# Designing a minibinder against an archaeal DNA-repair methyltransferase

A histidine flanked by two prolines marks one edge of this binding site, in a loop that runs on into a stretch of isoleucine and valines. The target is methylated-DNA--[protein]-cysteine S-methyltransferase from a Nitrososphaerota archaeon, and the binder is a helical protein of 68 residues. Every structure and every effect on binding described here is computed, not measured.

Target sequence: MKNETLSEAVYRLVSQIPEGKVSTYGTLARELKVPKASRAIGSILRANPHPIVVPCHRVVMSDGQLGGYGGREGVGRKAALLRREGVKITKGKIDLGRYLFKGD

Starting binder: QSPREILEEIRRKSKTAREMRDRAQRVIYAKLLENKDDPEAEKEYERLFDVIMAEAEALEKAEEAAAQ

Structure prediction before any mutation:
């Protein structure tokens, strides 16, 4: 998308993550050519204006940990959503070799 | 492109409930972005997303029954 803000580009990339796959804050930052901005990506996803449509729960940490998602209760909900989609979570971690979305 | 035309295209291009949901999130977000300064359009596209997701749920139940 030409003339997108950084936030808009983040939401577009996240909307492309299919059910059963994940991305990471670092992966998104690198794809957007802002590799040092992983924390800013997290803030952008927390401010998501379309939480029903844009699947922010599919974005995890680069080591496969779920990361923050609205506090302790939010991490549990994130885990539940991912498991419903067929993502295996073992000791709070996801096998990125298996589940990382390798889109554009 | 009208909401009805969007729904019909998603129906035509999607063979499974999962495909329908994945396509809906991409297509509807694109529409939300195209209309970011039009609150009525945003409401219309979010309602359309809900309709598509309900249809995908019905399709998923049919898939489960067929897999018996």
């Amino acid at each position: 998308m030409k003339n997108e803000t950084l936030s808009e580009a983040v939401y577009r990339l996240v909307s492309q993550i299919p059910e059963g796959k994940v991305s990471t804050y670092g992966t998104l930052a690198r794809e957007l050519k802002v590799p040092k901005a992983s924390r800013a990506i997290g803030s952008i996803l927390r401010a998501n204006p379309h939480p029903i449509v844009v699947p922010c729960h599919r974005v995890v940490m680069s080591d496969g940990q779920l990361g923050g998602y609205g506090g302790r209760e939010g991490v549990g909900r994130k885990a539940a959503l991912l498991r419903r989609e067929g993502v295996k979570i073992t000791k709070g971690k996801i096998d990125l070799g298996r589940y990382l979305f390798k889109g554009d | 492109q009208s909401p009805r035309e969007i729904l019909e295209e998603i129906r035509r291009k999607s063979k499974t409930a999962r495909e329908m949901r994945d396509r809906a999130q991409r297509v509807i977000y694109a529409k939300l972005l195209e209309n970011k300064d039009d609150p009525e359009a945003e409401k219309e596209y979010e309602r359309l997303f809900d309709v598509i997701m309900a249809e995908a749920e019905a399709l998923e139940k049919a898939e489960e029954a067929a897999a018996q």

The binder's second helix lies across the site, from the target's E19 to its E8, while the third helix meets the target's H50, I52 and V53. Mutations are always in the binder. Each variant is made from the incumbent, the best design so far, and compared with it.

## The second helix and its flanks

What follows from R21Y+D22K+E46Y? Predicted binding is severely impaired, and the variant cannot be placed reliably on the target. In the incumbent, R21 forms a salt bridge with the target's E19, D22 hydrogen-bonds to that residue's backbone, and E46 hydrogen-bonds to the target's H50. All these side chains change together, so the loss cannot be assigned to one.

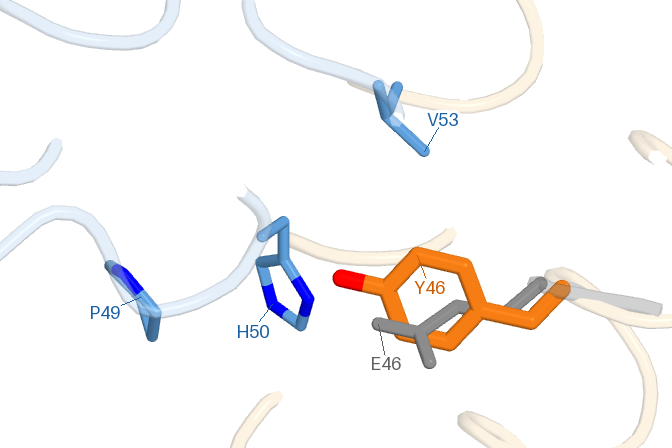
E46Y, laid onto the earlier design's pose near target P49, H50 and V53, with the old side chain gray, the new one orange and target residues blue. Dashes in these pictures mark polar contacts in a single prediction; some don't hold up in repeat predictions, and the text doesn't count them.

How does Q25N+A30E+E42Q compare? It scores above the starting design and becomes the incumbent. Q25 reached the target's R58, P55 and the backbone of S15 and I17; the shorter N25 instead hydrogen-bonds to the backbone of target V53. Position 30 still has no lasting contact, position 42 still only grazes the target's H50, and binder Y29 now leans on that histidine. The new backbone bond may help, but no variant isolates it.

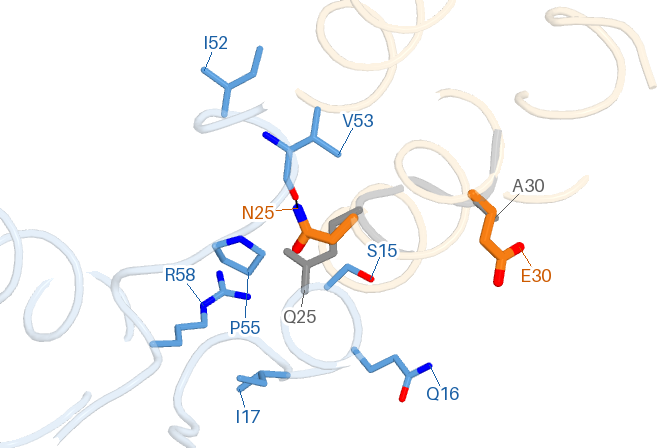
Q25N and A30E, with target S15, Q16, I17, V53, P55 and R58.

Where does D22T+N25E+Q42E land? Far below the incumbent, with no dependable model of the complex. Threonine replaces the aspartate that fitted against the target's P18 and E19. Glutamate at 25 cannot donate a hydrogen bond as asparagine can, which may cost the link to the backbone of target V53. Q42E merely restores the starting residue.

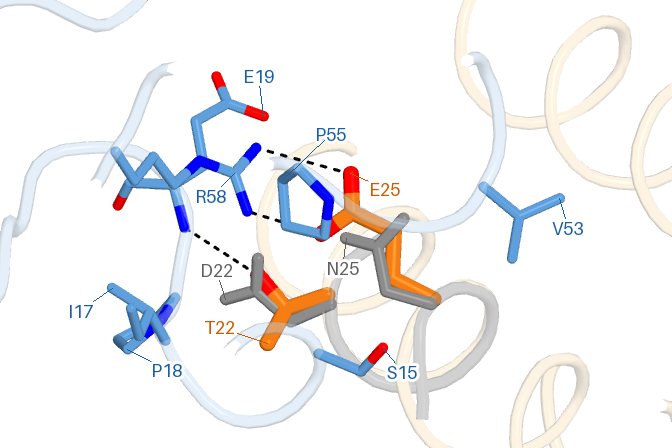
N25E and D22T, with target P18, E19, V53, P55 and R58.

Does K36R alter the prediction? Yes, it is predicted to impair binding. K36, in the loop after the second helix, forms a salt bridge with the target's E8. Arginine keeps that bridge and also lies against the glutamate, so the contacts do not explain the decline.

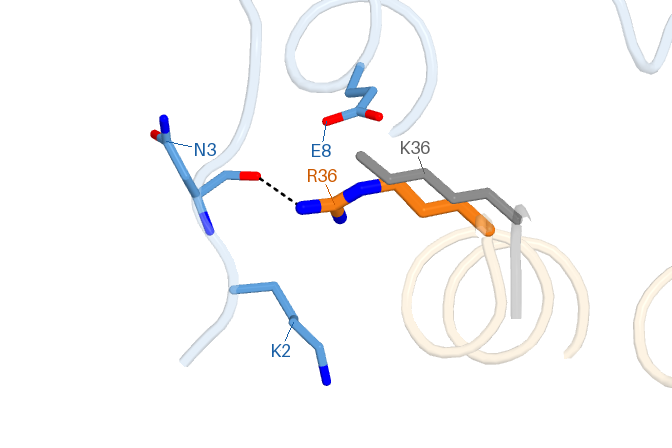
K36R, with target K2, N3 and E8.

What about R21L+L32F+D50T? The variant scores far below the incumbent, and its position on the target is uncertain. Leucine at 21 has no charge to offer the target's E19. Phenylalanine may be too bulky where L32 nestles against target H50 and V53. The binder's D50 had no regular partner to lose.

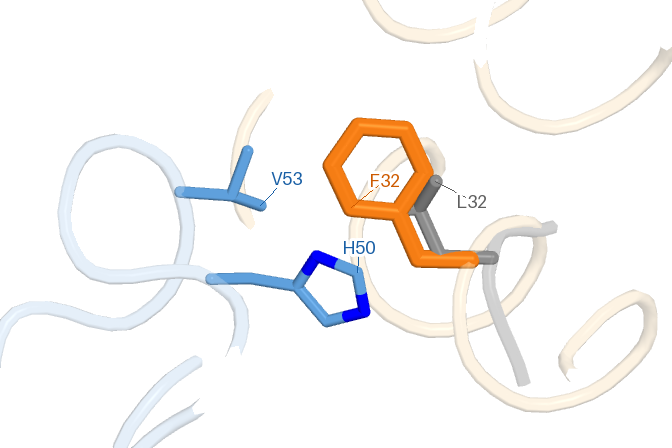
L32F, laid onto the earlier design's pose beside target H50 and V53.

## The target's helix and neighboring loops

How does the binder fare with R18Y+Y29H+L33H? Predicted binding falls sharply, and no trustworthy pose emerges. R18 rested against the target's E19, Y29 covered target Y11, R12, S15, H50 and V54, and L33 touched target E8. Two histidines make this face more polar, a possible cost that cannot be separated from the loss of the arginine.

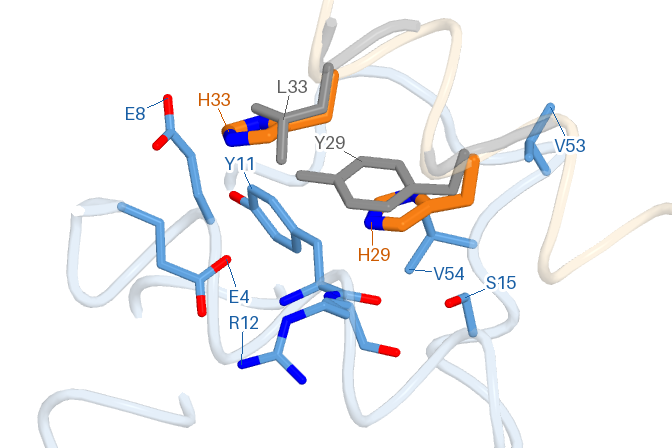
Y29H and L33H, laid onto the earlier design's pose near target E8, Y11, R12, S15 and V54.

What is the effect of R18V+I28W+F49A? It is predicted to impair binding greatly, leaving the complex poorly defined. I28 and F49 both meet the target's V53, and F49 also covers target I52. Enlarging one while cutting back the other probably spoils this hydrophobic fit, and valine at 18 removes a positive charge beside the target's E19.

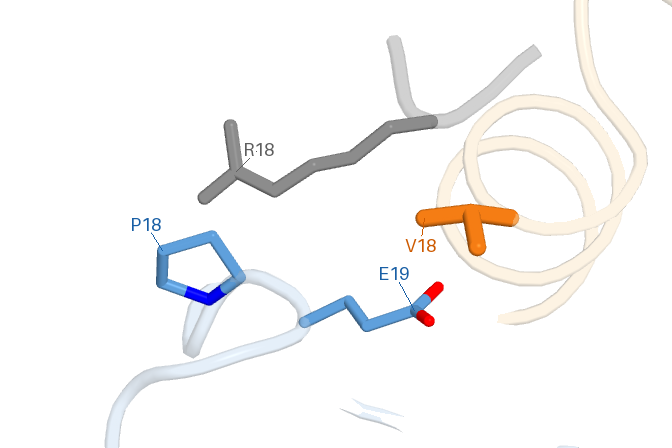
R18V, with target P18 and E19.

How does D22G+F49Y score? Far below the incumbent, although a pose is still available to inspect. G22 gives up the aspartate's contacts with the target's P18 and E19, and binder N25 loses its bond to the backbone of target V53. Y49 retains contact with target I52 and V53 and adds a hydrogen bond to the I52 backbone. Glycine, which lacks a side chain and tends to destabilize helices, is the likelier culprit, though it is not tested alone.

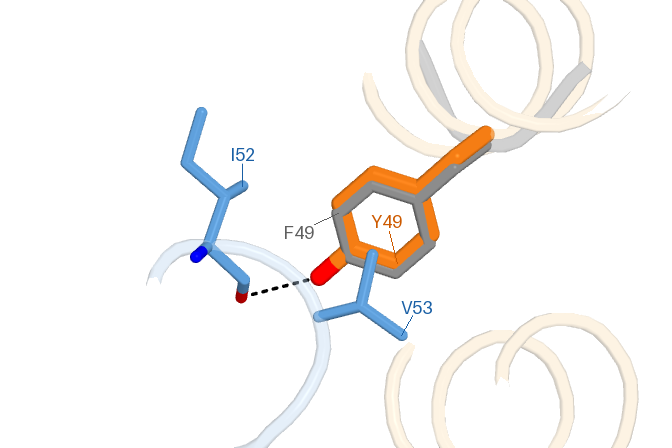
F49Y, with target I52 and V53.

What does D22V do by itself? It drops far below the incumbent, and the binder finds no convincing placement. Valine removes the aspartate's unfavorable charge near the target's E19, but its side chain cannot hydrogen-bond to the backbone there. The result suggests that this bond, or the aspartate's shape, matters more than the repulsion.

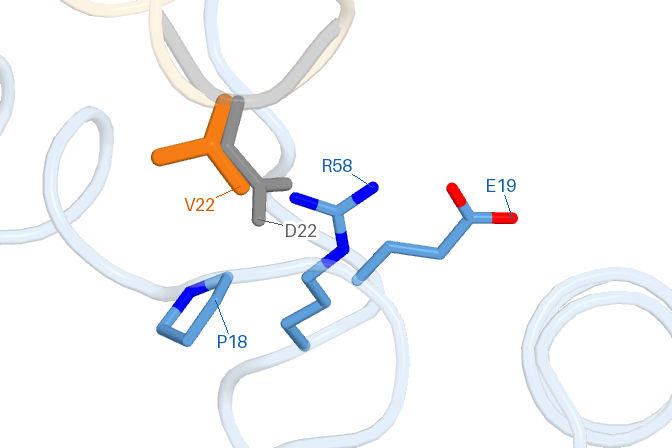
D22V, with target P18, E19 and R58.

And R21F alone? This mutation too is predicted to impair binding severely, with no reliable pose. An uncharged ring cannot reproduce the arginine's salt bridge to the target's E19. Losing that bridge could also account for the earlier results with tyrosine and leucine at 21.

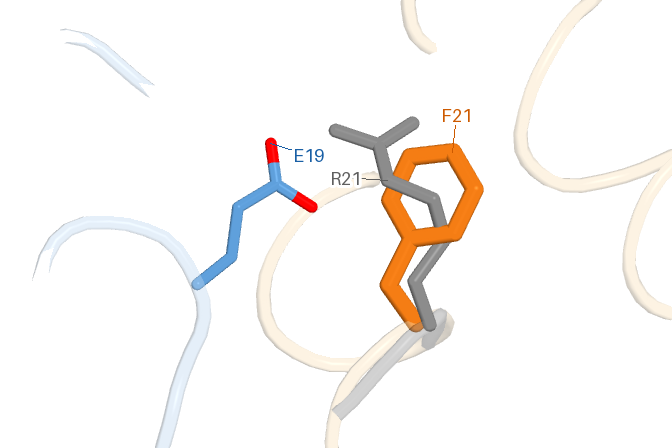
R21F, laid onto the earlier design's pose beside target E19.

What happens with Y29W+F49W? The pair scores far below the incumbent and yields no credible complex. Y29 lay between the target's helix and its histidine-bearing loop, while F49 covered target I52 and V53. Either tryptophan may be too large for its space, but the paired change does not reveal which.

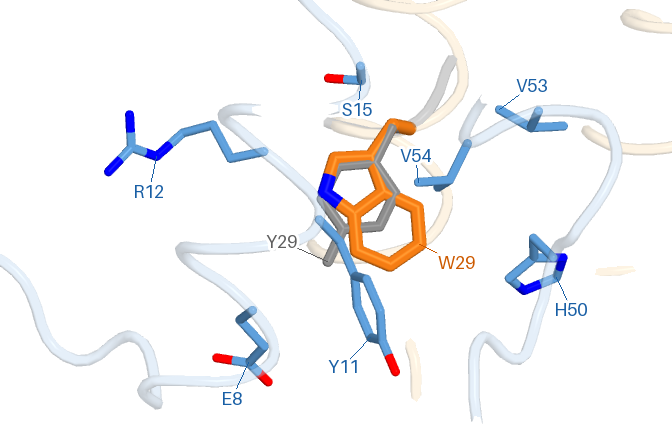
Y29W, with target Y11, R12, S15, H50 and V54.

Where does R21M+N25K+K36R stand? It falls far below the incumbent, with the binding geometry unresolved. Methionine forfeits the salt bridge to the target's E19. Lysine at 25 replaces the short amide bonded to the backbone of target V53 and may bring positive charge near target R58. K36R has already scored lower by itself.

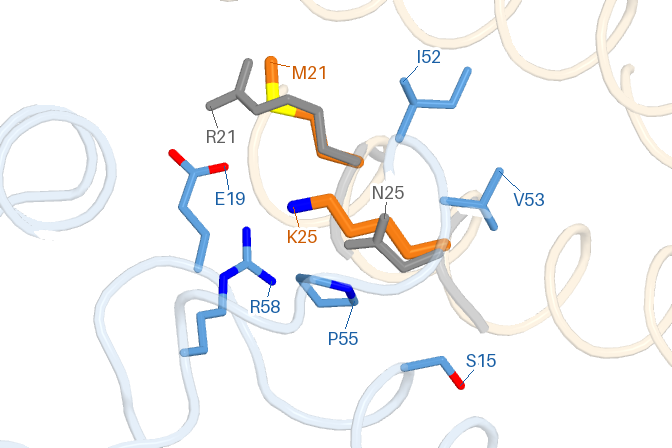
N25K and R21M, laid onto the earlier design's pose near target E19, V53, P55 and R58.

What comes of D22N+Y29K+L32Y? Binding is predicted to suffer heavily, and the model settles on no firm pose. Asparagine resembles the aspartate that met the target's P18 and E19, so the other mutations are stronger suspects. K29 would put a positive charge near target R12, and Y32 could crowd target H50 and V53.

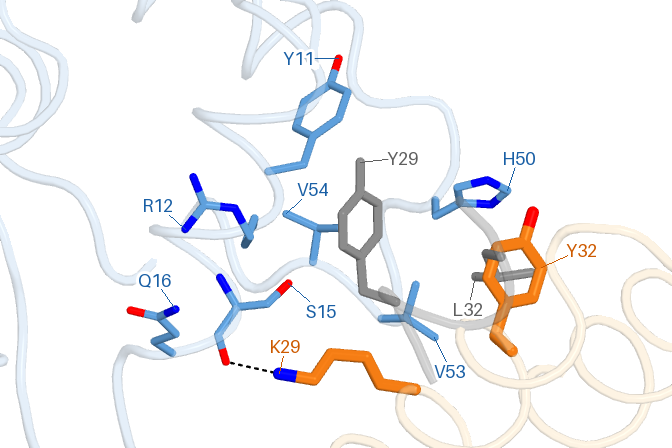
Y29K and L32Y, with target Y11, R12, S15, H50 and V53.

## The rim and center of the interface

Does D50E make a difference? It is predicted to improve binding, and this variant becomes the incumbent. The aspartate on the third helix made no consistent contact, whereas the longer glutamate just reaches the target's I52. Binder Q42 gains a hydrogen bond to the target's H50, while Y29 loses touch with it. Extra reach, or glutamate's greater preference for helices, may allow a better seating.

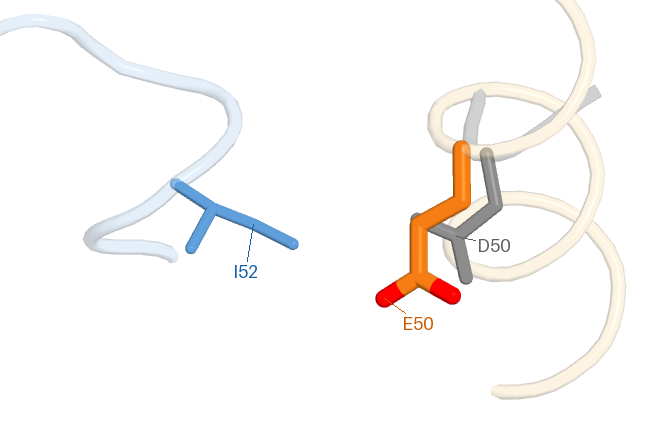
D50E, with target I52.

How does R18Y+K36R perform? It scores far below the new incumbent. Y18 keeps the arginine's contact and backbone hydrogen bond with the target's E19, and R36 still pairs with target E8, now lying against it too. However, binder D22 loses its hold on target P18 and E19. Since K36R alone cost less in the previous incumbent, the tyrosine may add to the damage by disturbing its neighbor.

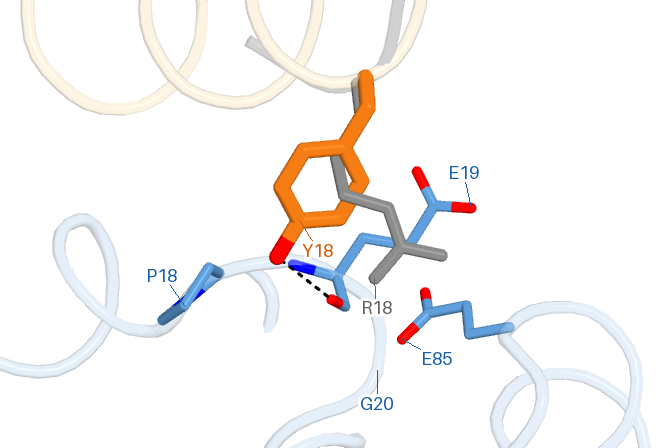
R18Y, with target P18, E19, G20 and E85.

What does D22N+Y29L bring? Predicted binding improves, making this the incumbent. N22 keeps the contact with the target's P18 and the bond to the E19 backbone, without setting one negative charge against another. L29 still meets target Y11, S15 and V54 but leaves R12, which now forms a salt bridge with the binder's E30. Relieved repulsion and the new bridge are both plausible contributors, and neither mutation is tested alone.

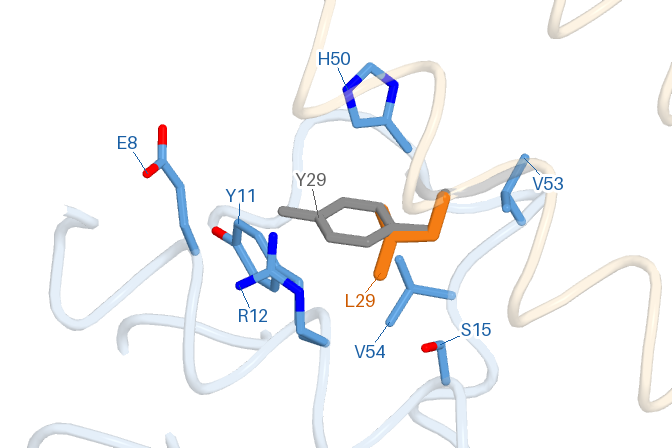
Y29L, with target Y11, R12, S15 and V54.

What is the result of L29H+E30F+E46D? The variant scores below the incumbent. H29 touches the same target residues as leucine, D46 keeps the hydrogen bond to the target's H50, and binder N25 gains one to the backbone of target I52. F30 makes no stable contact, so the salt bridge to target R12 disappears. That is the most visible loss, although the more polar residue at 29 may also count.

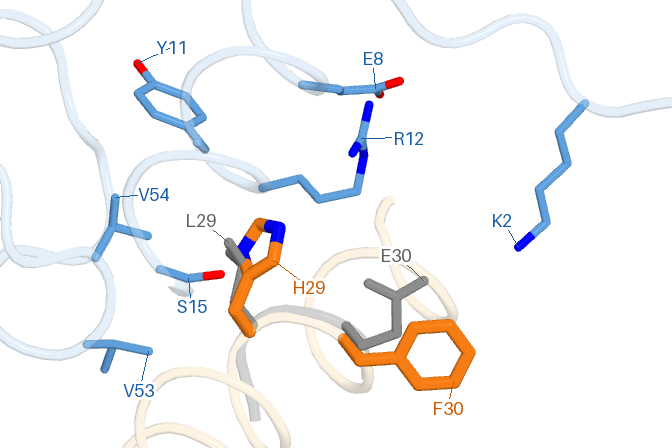
L29H and E30F, with target Y11, R12, S15 and V54.

## The whole interface

The best design carries D22N+Q25N+Y29L+A30E+E42Q+D50E. It scores far above the starting binder, and its interface is predicted with confidence.

Final binder: QSPREILEEIRRKSKTAREMRNRANRVILEKLLENKDDPEAQKEYERLFEVIMAEAEALEKAEEAAAQ

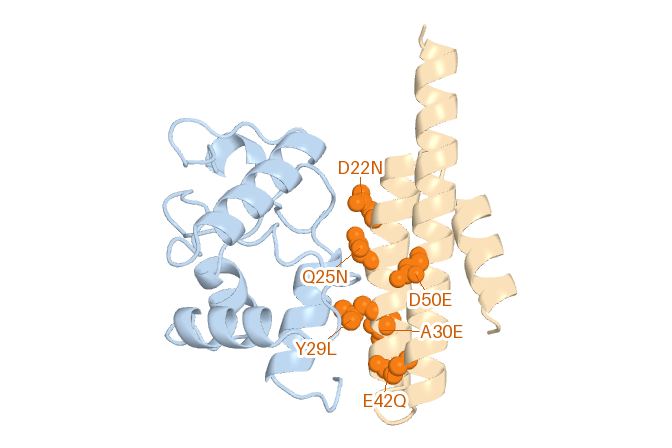
The final complex, with the target pale blue, the binder pale orange and side chains that differ from the start as orange spheres.

At the target's P18 and E19, the predictions favor arginines at binder positions 18 and 21 and a short hydrogen-bonding side chain at 22, asparagine in the best design. The evidence is most direct at 21 and 22, where a single hydrophobic replacement is enough to lose the pose.

In the center, they favor asparagine at 25, which in the final model bonds to the target's R58 and V53 backbone. Nonpolar I28, L29, L32 and F49 together cover the target's Y11, I52, V53 and V54. Every variant that enlarges one of these positions scores far lower, though always alongside other mutations.

Around the rim, the favored design pairs E30 with the target's R12 and K36 with its E8, with L33 touching both. Q42 and E46 hydrogen-bond to the target's H50, and E50 reaches its I52. The predictions argue against trading the polar anchors for hydrophobic residues, adding charge at 25, putting arginine at 36 or crowding the center with larger rings.